Q: The target is a DUF2293 domain-containing protein from Hyphomicrobiales, or possibly one domain of it: MTTKRQQAIAKALTSTIPRVPYFDAEAIRGAAGSRRMRDLPPATALWLAAVAYIRHAHTDYDTLLDDGYGRDAARFFVVDAINDVLDRWGATRRLEPDATDEGDDLASGRIDDDQE

The starting design is a 72-residue minibinder: MSEEEIERRRERLKRIGNKTLMIDFEMYVQMVKRGKGKEFFLEKLEKDRERLKGESKEVEEALEEIIELVKQ

Where do they meet?

A: The site comprises target Thr63, Leu64, Asp67, Asp72, Ala73, Phe76, Phe77, Val79 and Asp80 in helices, plus Gly68, Tyr69 and Gly70 in a loop. The binder faces this mix of hydrophobic and acidic groups with its second and third helices. All structures and outcomes here are computed rather than measured, so real binding may differ.

Q: With the starting design as the reference, what does Phe41Leu do?

A: Binder Phe41, on the third helix, rests against target Tyr69 and Phe77. The candidate ranks lower, and no reliable bound arrangement emerges. Leucine is hydrophobic but smaller, so in this sequence it may fill the space beside those rings less well.

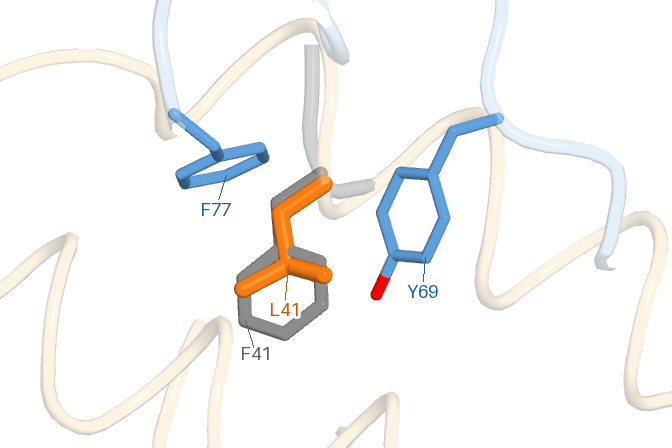
Phe41Leu is overlaid on the reference pose, with the old side chain gray, the new one orange, and target Tyr69 and Phe77 blue. The close-ups each come from a single predicted structure, whose polar contacts are dashed; the text counts only contacts that most of the models share.

Q: What about Lys33His + Lys36Leu + Phe41Val?

A: Binder Lys33 forms a salt bridge with target Asp80, loop residue Lys36 lies against target Phe76, and Phe41 meets target Tyr69 and Phe77. The combination is predicted to weaken binding and leaves the binder's placement uncertain. A lost charge pair or reduced packing could contribute, but their effects cannot be separated.

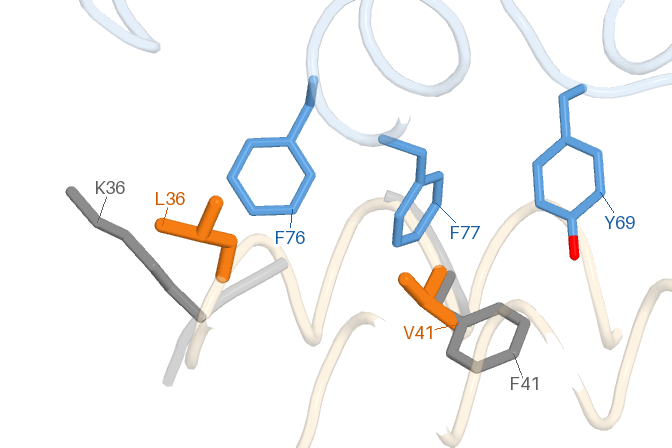
Lys36Leu and Phe41Val are overlaid on the reference pose beside target Tyr69, Phe76 and Phe77.

Q: How does Lys44Phe fare?

A: Binder Lys44, on the third helix, runs along target Asp67, Gly68 and Tyr69 and pairs its charge with Asp67. The mutation is a predicted loss, with no dependable new contacts. Phenylalanine offers packing surface but no charge, so the missing salt bridge is a likely cause.

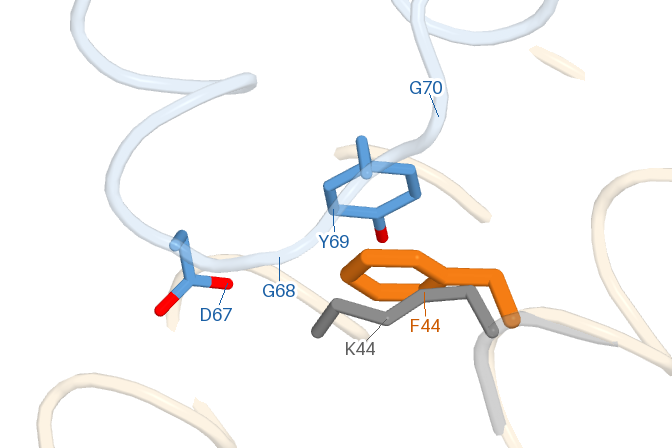
Lys44Phe is superimposed on the reference pose near target Asp67, Gly68, Tyr69 and Gly70.

Q: And Gln30Lys + Arg51Lys?

A: Binder Gln30, on the second helix, touches target Phe77. Binder Arg51, on the third, makes a salt bridge with target Asp67 and a hydrogen bond to its backbone. The pair is predicted to strengthen binding and becomes the reference. Lys30 still touches Phe77, while Lys51 keeps the salt bridge without the hydrogen bond. Added positive charge may suit this acidic site, though neither mutation can be credited alone.

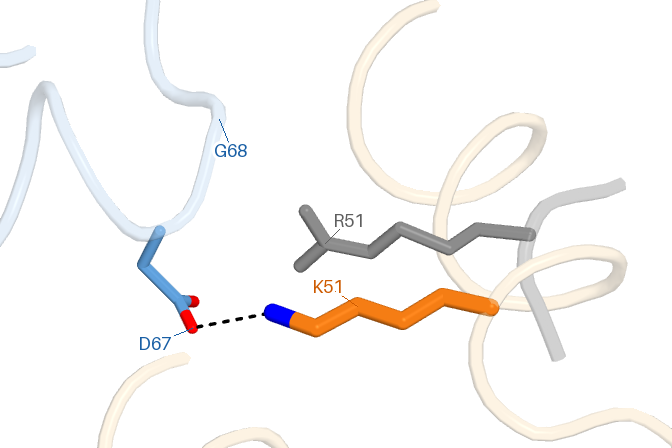
Arg51Lys is shown with target Asp67 and Gly68.

Q: What happens with Lys19Gln + Met27Val + Phe40Gln?

A: On the binder's second helix, Lys19 grazes target Thr63, and Met27 nestles among target Leu64, Tyr69 and Phe77. On its third, Phe40 covers target Asp72, Ala73 and Phe76. This candidate ranks far lower and has no convincing docked position. Shortening Met27 and making position 40 polar plausibly strips away central hydrophobic packing.

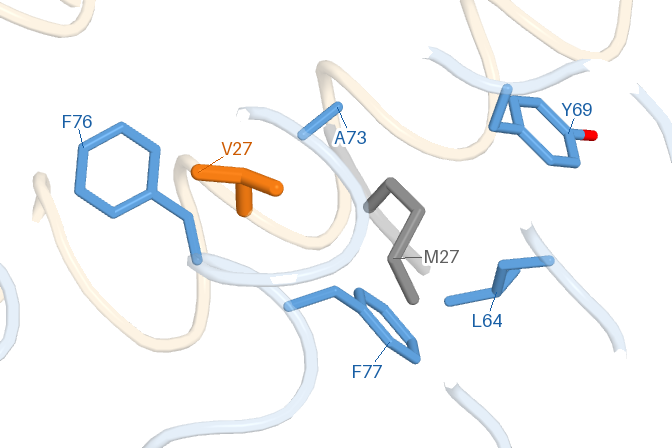
Met27Val appears among target Leu64, Tyr69, Ala73, Phe76 and Phe77.

Q: What is predicted for Lys44Ile?

A: In this reference, binder Lys44 hydrogen-bonds to the backbone of target Asp67, in addition to its salt bridge and loop packing. Isoleucine brings a large predicted loss, and the interface is unresolved. Its branched hydrocarbon can make neither polar interaction, which probably matters here.

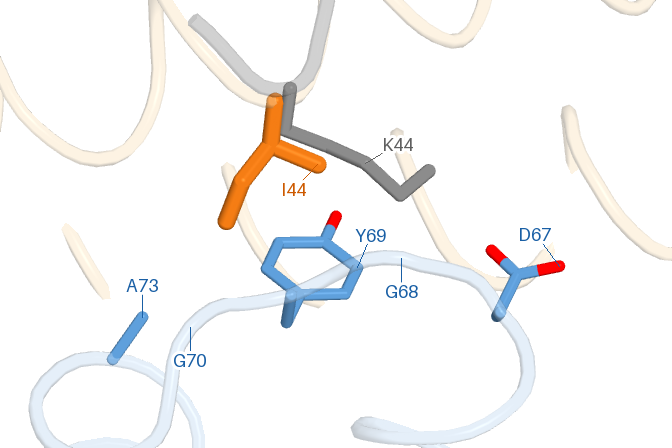
Lys44Ile is laid over the reference pose beside target Asp67, Gly68, Tyr69, Gly70 and Ala73.

Q: How about Asp24Arg + Lys44Gln?

A: Binder Asp24 hydrogen-bonds to target Tyr69 but sits near the like charge of target Asp67, the partner of binder Lys44. The pair is predicted to impair binding severely, with no trustworthy placement. Arginine could in principle relieve the repulsion, but any benefit may be outweighed by disturbing the Tyr69 bond or removing the lysine's charge.

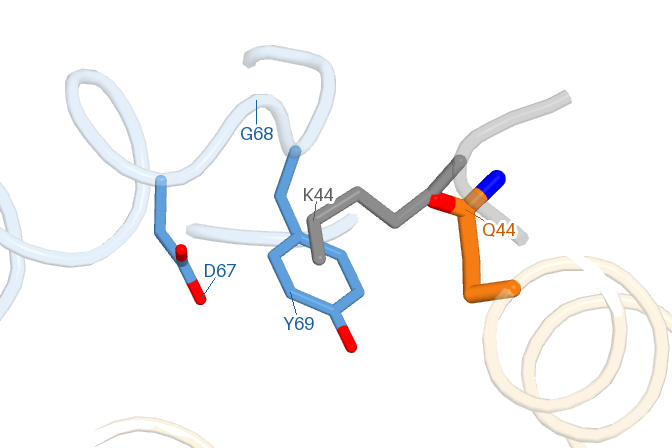
Lys44Gln is shown against target Asp67, Gly68 and Tyr69.

Q: What does Lys30His do?

A: Binder Lys30 leans on target Phe77. This single mutation ranks far lower, and its contacts cannot be assigned reliably. Histidine is shorter, stiffer and mostly neutral, suggesting that a flexible, positive side chain suits this spot near target Asp80.

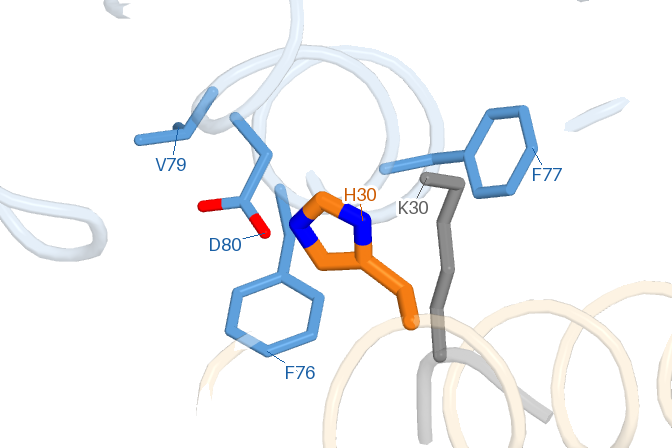
Lys30His appears with target Phe76, Phe77, Val79 and Asp80.

Q: And Lys30Phe + Phe40Asn + Phe41Tyr?

A: Binder Lys30 contacts target Phe77, Phe40 spans target Asp72, Ala73 and Phe76, and Phe41 adjoins target Tyr69 and Phe77. The result is a large predicted loss without a clear binding mode. Losing the charge at 30, losing the ring at 40 or accommodating a hydroxyl at 41 could each play a part.

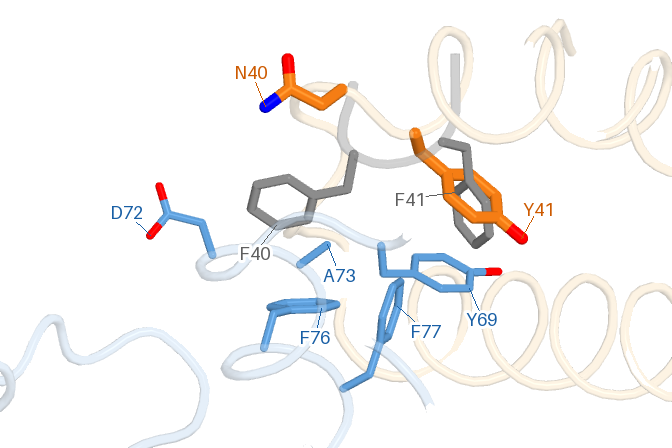
Phe40Asn and Phe41Tyr are overlaid on the reference pose with target Tyr69, Asp72, Ala73, Phe76 and Phe77.

Q: Where does Met27Ser + Phe40Lys rank?

A: Binder Met27 and Phe40 together cover much of the target's hydrophobic surface, including Leu64, Tyr69, Ala73, Phe76 and Phe77. The candidate ranks far lower, and its docking is uncertain. Although lysine might seem a match for target Asp72, a small polar residue and a charged one probably cover this patch poorly.

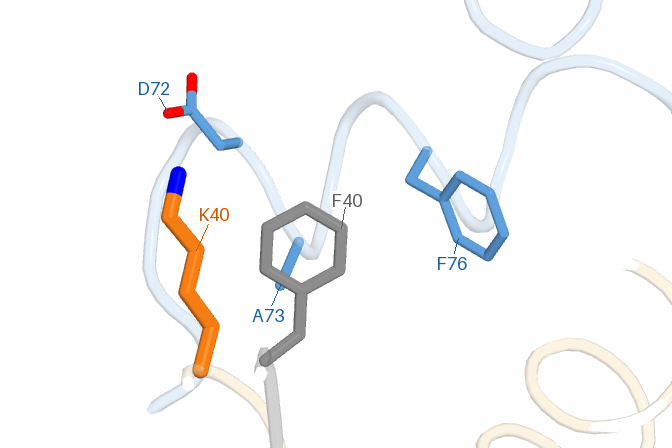
Phe40Lys is superimposed on the reference pose near target Asp72, Ala73 and Phe76.

Q: What about Glu11Arg + Lys57Glu + Lys71Glu?

A: Glu11 is on the binder's first helix, and Lys57 and Lys71 are on its fourth. None touches the target consistently. The combination is predicted to improve binding and becomes the reference, retaining Lys30 and Lys51. The new residues also make no lasting target contact, though binder Phe40 now reaches target Phe77. The contacts do not directly explain the gain; an indirect effect on the binder's helices is possible.

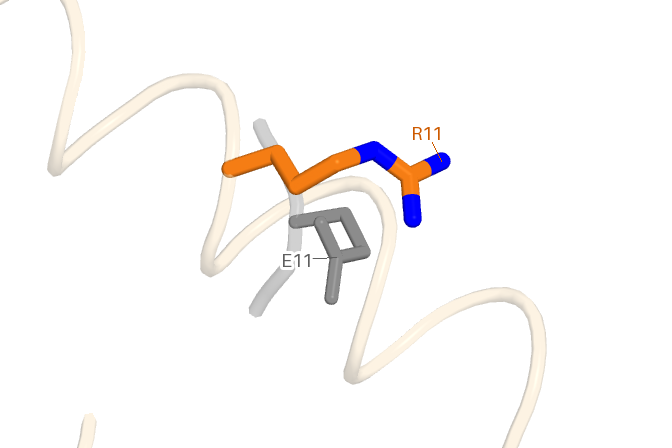
Glu11Arg is shown with no target residue near enough to draw.

Q: How does Arg34Val + Phe41Gly + Lys47Glu compare?

A: Binder Arg34 lies against target Phe76 and hydrogen-bonds to its backbone. Binder Phe41 meets target Tyr69 and Phe77, while Lys47 just brushes target Gly68. The set is predicted to weaken binding greatly, leaving no well-defined complex. Valine cannot replace arginine's hydrogen bond, glycine removes packing and can loosen a helix, and glutamate adds negative charge near an acidic site. Any of these might be responsible.

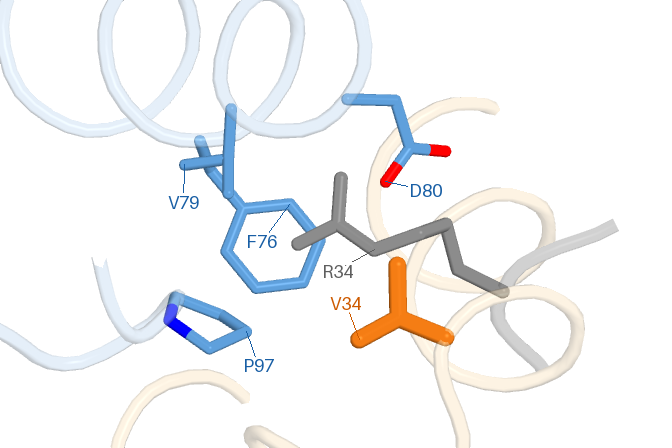
Arg34Val appears beside target Phe76, Val79, Asp80 and Pro97.

Q: What follows from Thr20Pro + Met27Glu?

A: Binder Thr20 touches and hydrogen-bonds to target Asp67, and Met27 sits against target Leu64, Tyr69 and Phe77. This is a large predicted loss, with no reliable geometry. Proline lacks threonine's hydroxyl and may distort the second helix, while glutamate would put a charge against hydrophobic groups.

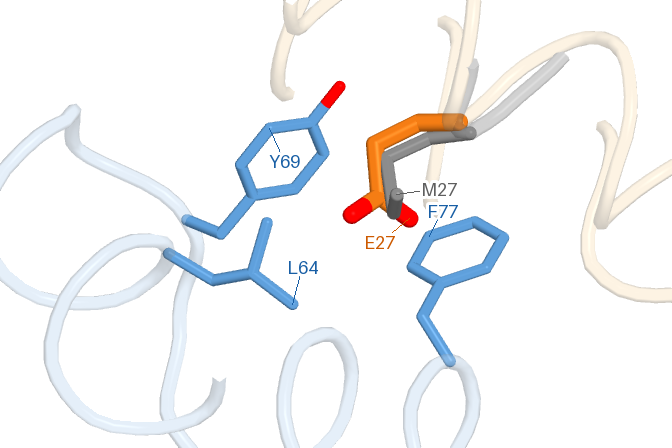
Met27Glu is laid over the reference pose among target Leu64, Tyr69 and Phe77.

Q: And Lys44Trp by itself?

A: Binder Lys44 still follows target Asp67, Gly68 and Tyr69, with its salt bridge to Asp67. Tryptophan ranks far lower, and the binder finds no settled position. The likely problem is the lost charge pair, perhaps compounded by a bulky ring against the target loop.

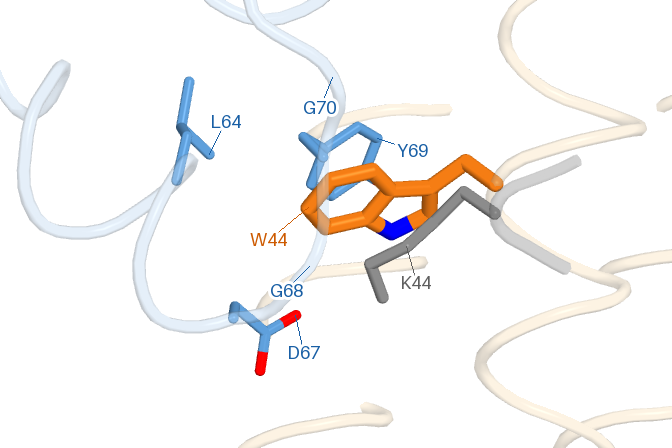
Lys44Trp is overlaid on the reference pose with target Leu64, Asp67, Gly68, Tyr69 and Gly70.

Q: What does Met27Phe + Arg34Phe + Lys44Trp do?

A: Binder Met27 contacts target Leu64, Tyr69 and Phe77, Arg34 holds target Phe76, and Lys44 pairs with target Asp67. The combination is predicted to impair binding severely.

The binder shifts. Its Phe27 meets target Ala73, Phe76 and Phe77; Phe34 meets target Phe76, Val79, Asp80 and Pro97; and Trp44 meets target Leu64, Tyr69 and Ala73. Binder Glu26 reaches target Phe77, and Lys30 and Lys33 gain salt bridges to target Asp80. However, binder positions 20, 23 and 44 all let go of target Asp67. The new contacts apparently cannot compensate, even with binder Asp24 no longer close to that like charge.

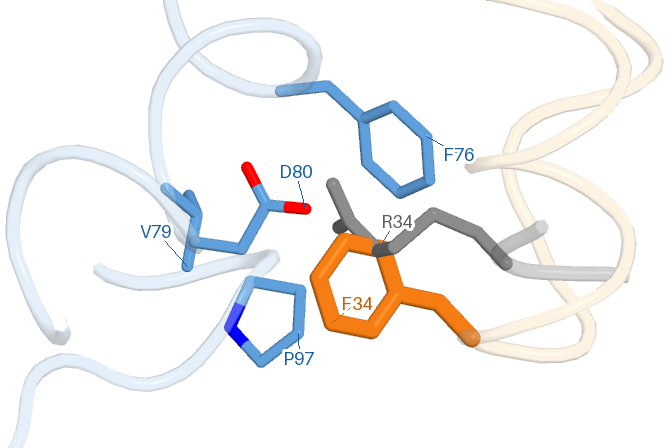
Arg34Phe is shown with target Phe76, Val79, Asp80 and Pro97.

Q: How does Lys30Phe + Lys36Arg fare?

A: Binder Lys30 touches target Phe77, while Lys36 touches target Phe76 and, in this reference, forms a salt bridge with target Asp98. The candidate ranks far lower, with no dependable interface. Arginine preserves the charge at 36, and histidine at 30 is a large predicted loss alone, so suspicion falls on Phe30, though this pair does not isolate it.

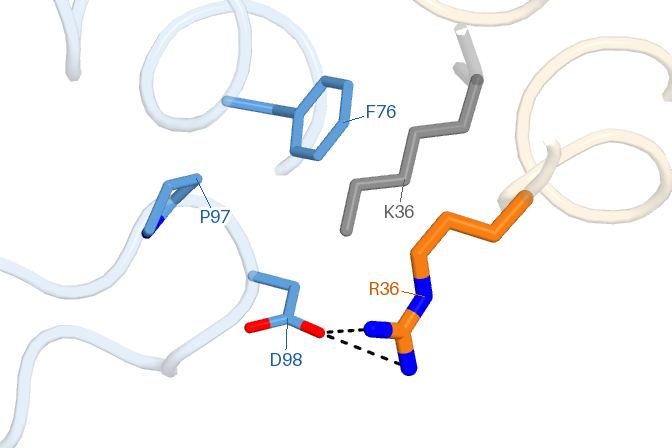
Lys36Arg appears near target Phe76, Pro97 and Asp98.

Q: What does Phe41Leu do in the present reference?

A: Binder Phe41 again rests against target Tyr69 and Phe77. Here the mutation is predicted to strengthen binding, and the candidate becomes the reference. Leu41 touches only Tyr69. Binder Lys30 and Lys44 gain hydrogen bonds to the backbones of target Phe77 and Asp67, respectively, while Lys36 loses its salt bridge to target Asp98.

The same mutation ranks lower in the starting design, so context matters. With binder Phe40 now also covering Phe77, a smaller residue at 41 may let its neighbors settle more favorably.

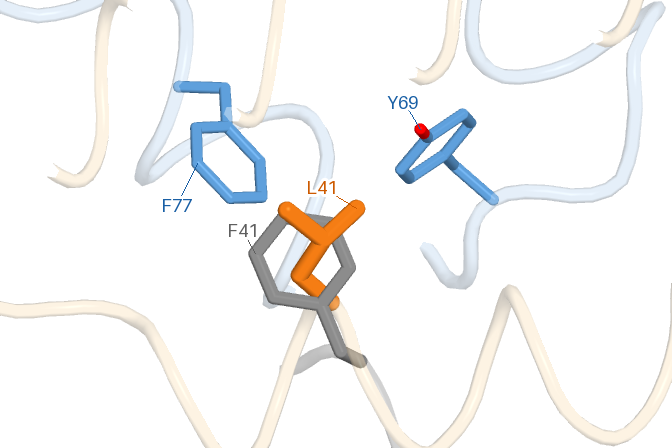
Phe41Leu is shown beside target Tyr69 and Phe77.

Q: Which design ranks highest overall?

A: The one carrying Glu11Arg + Gln30Lys + Phe41Leu + Arg51Lys + Lys57Glu + Lys71Glu. It ranks far higher than the start, and its interface is predicted with confidence. Its sequence is: MSEEEIERRRRRLKRIGNKTLMIDFEMYVKMVKRGKGKEFLLEKLEKDREKLKGESEEVEEALEEIIELVEQ

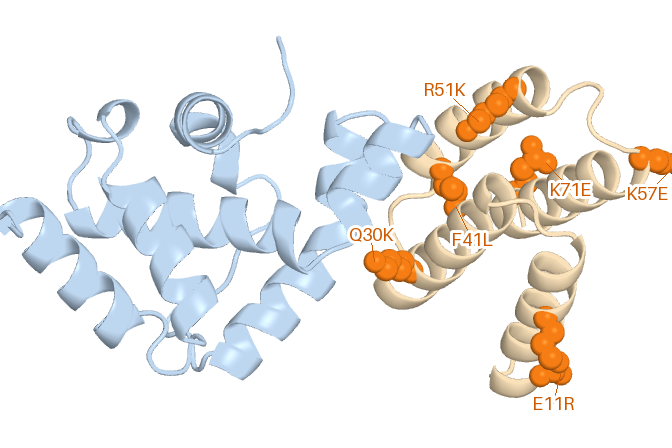
The whole final complex shows the target in pale blue and the binder in pale orange, with side chains that differ from the start as orange spheres.

Q: What does this target want from a binder?

A: The predictions favor a hydrophobic center bordered by long, positive side chains. Binder Met27 and Phe40 cover target Leu64, Tyr69, Ala73, Phe76 and Phe77, supported by leucine or phenylalanine at 41, depending on the surrounding sequence.

On one side, target Asp67 takes salt bridges from binder Lys44 and Lys51, a hydrogen bond from Thr20 and packing from Ile23. Nearby, binder Asp24 hydrogen-bonds to target Tyr69, and Lys47 to the backbone of target Gly68. On the other side, binder Lys30 and Arg34 bond to the backbones of target Phe77 and Phe76, with Arg34 also pairing with target Asp80.

Single mutations argue most clearly against hydrophobic replacements for binder Lys44 and against histidine at 30. Less directly, combined mutations disfavor small or polar residues at 27, polar ones at 40, loss of Arg34, proline or glycine in the contacting helices, and added aromatic bulk at the expense of the contacts with target Asp67.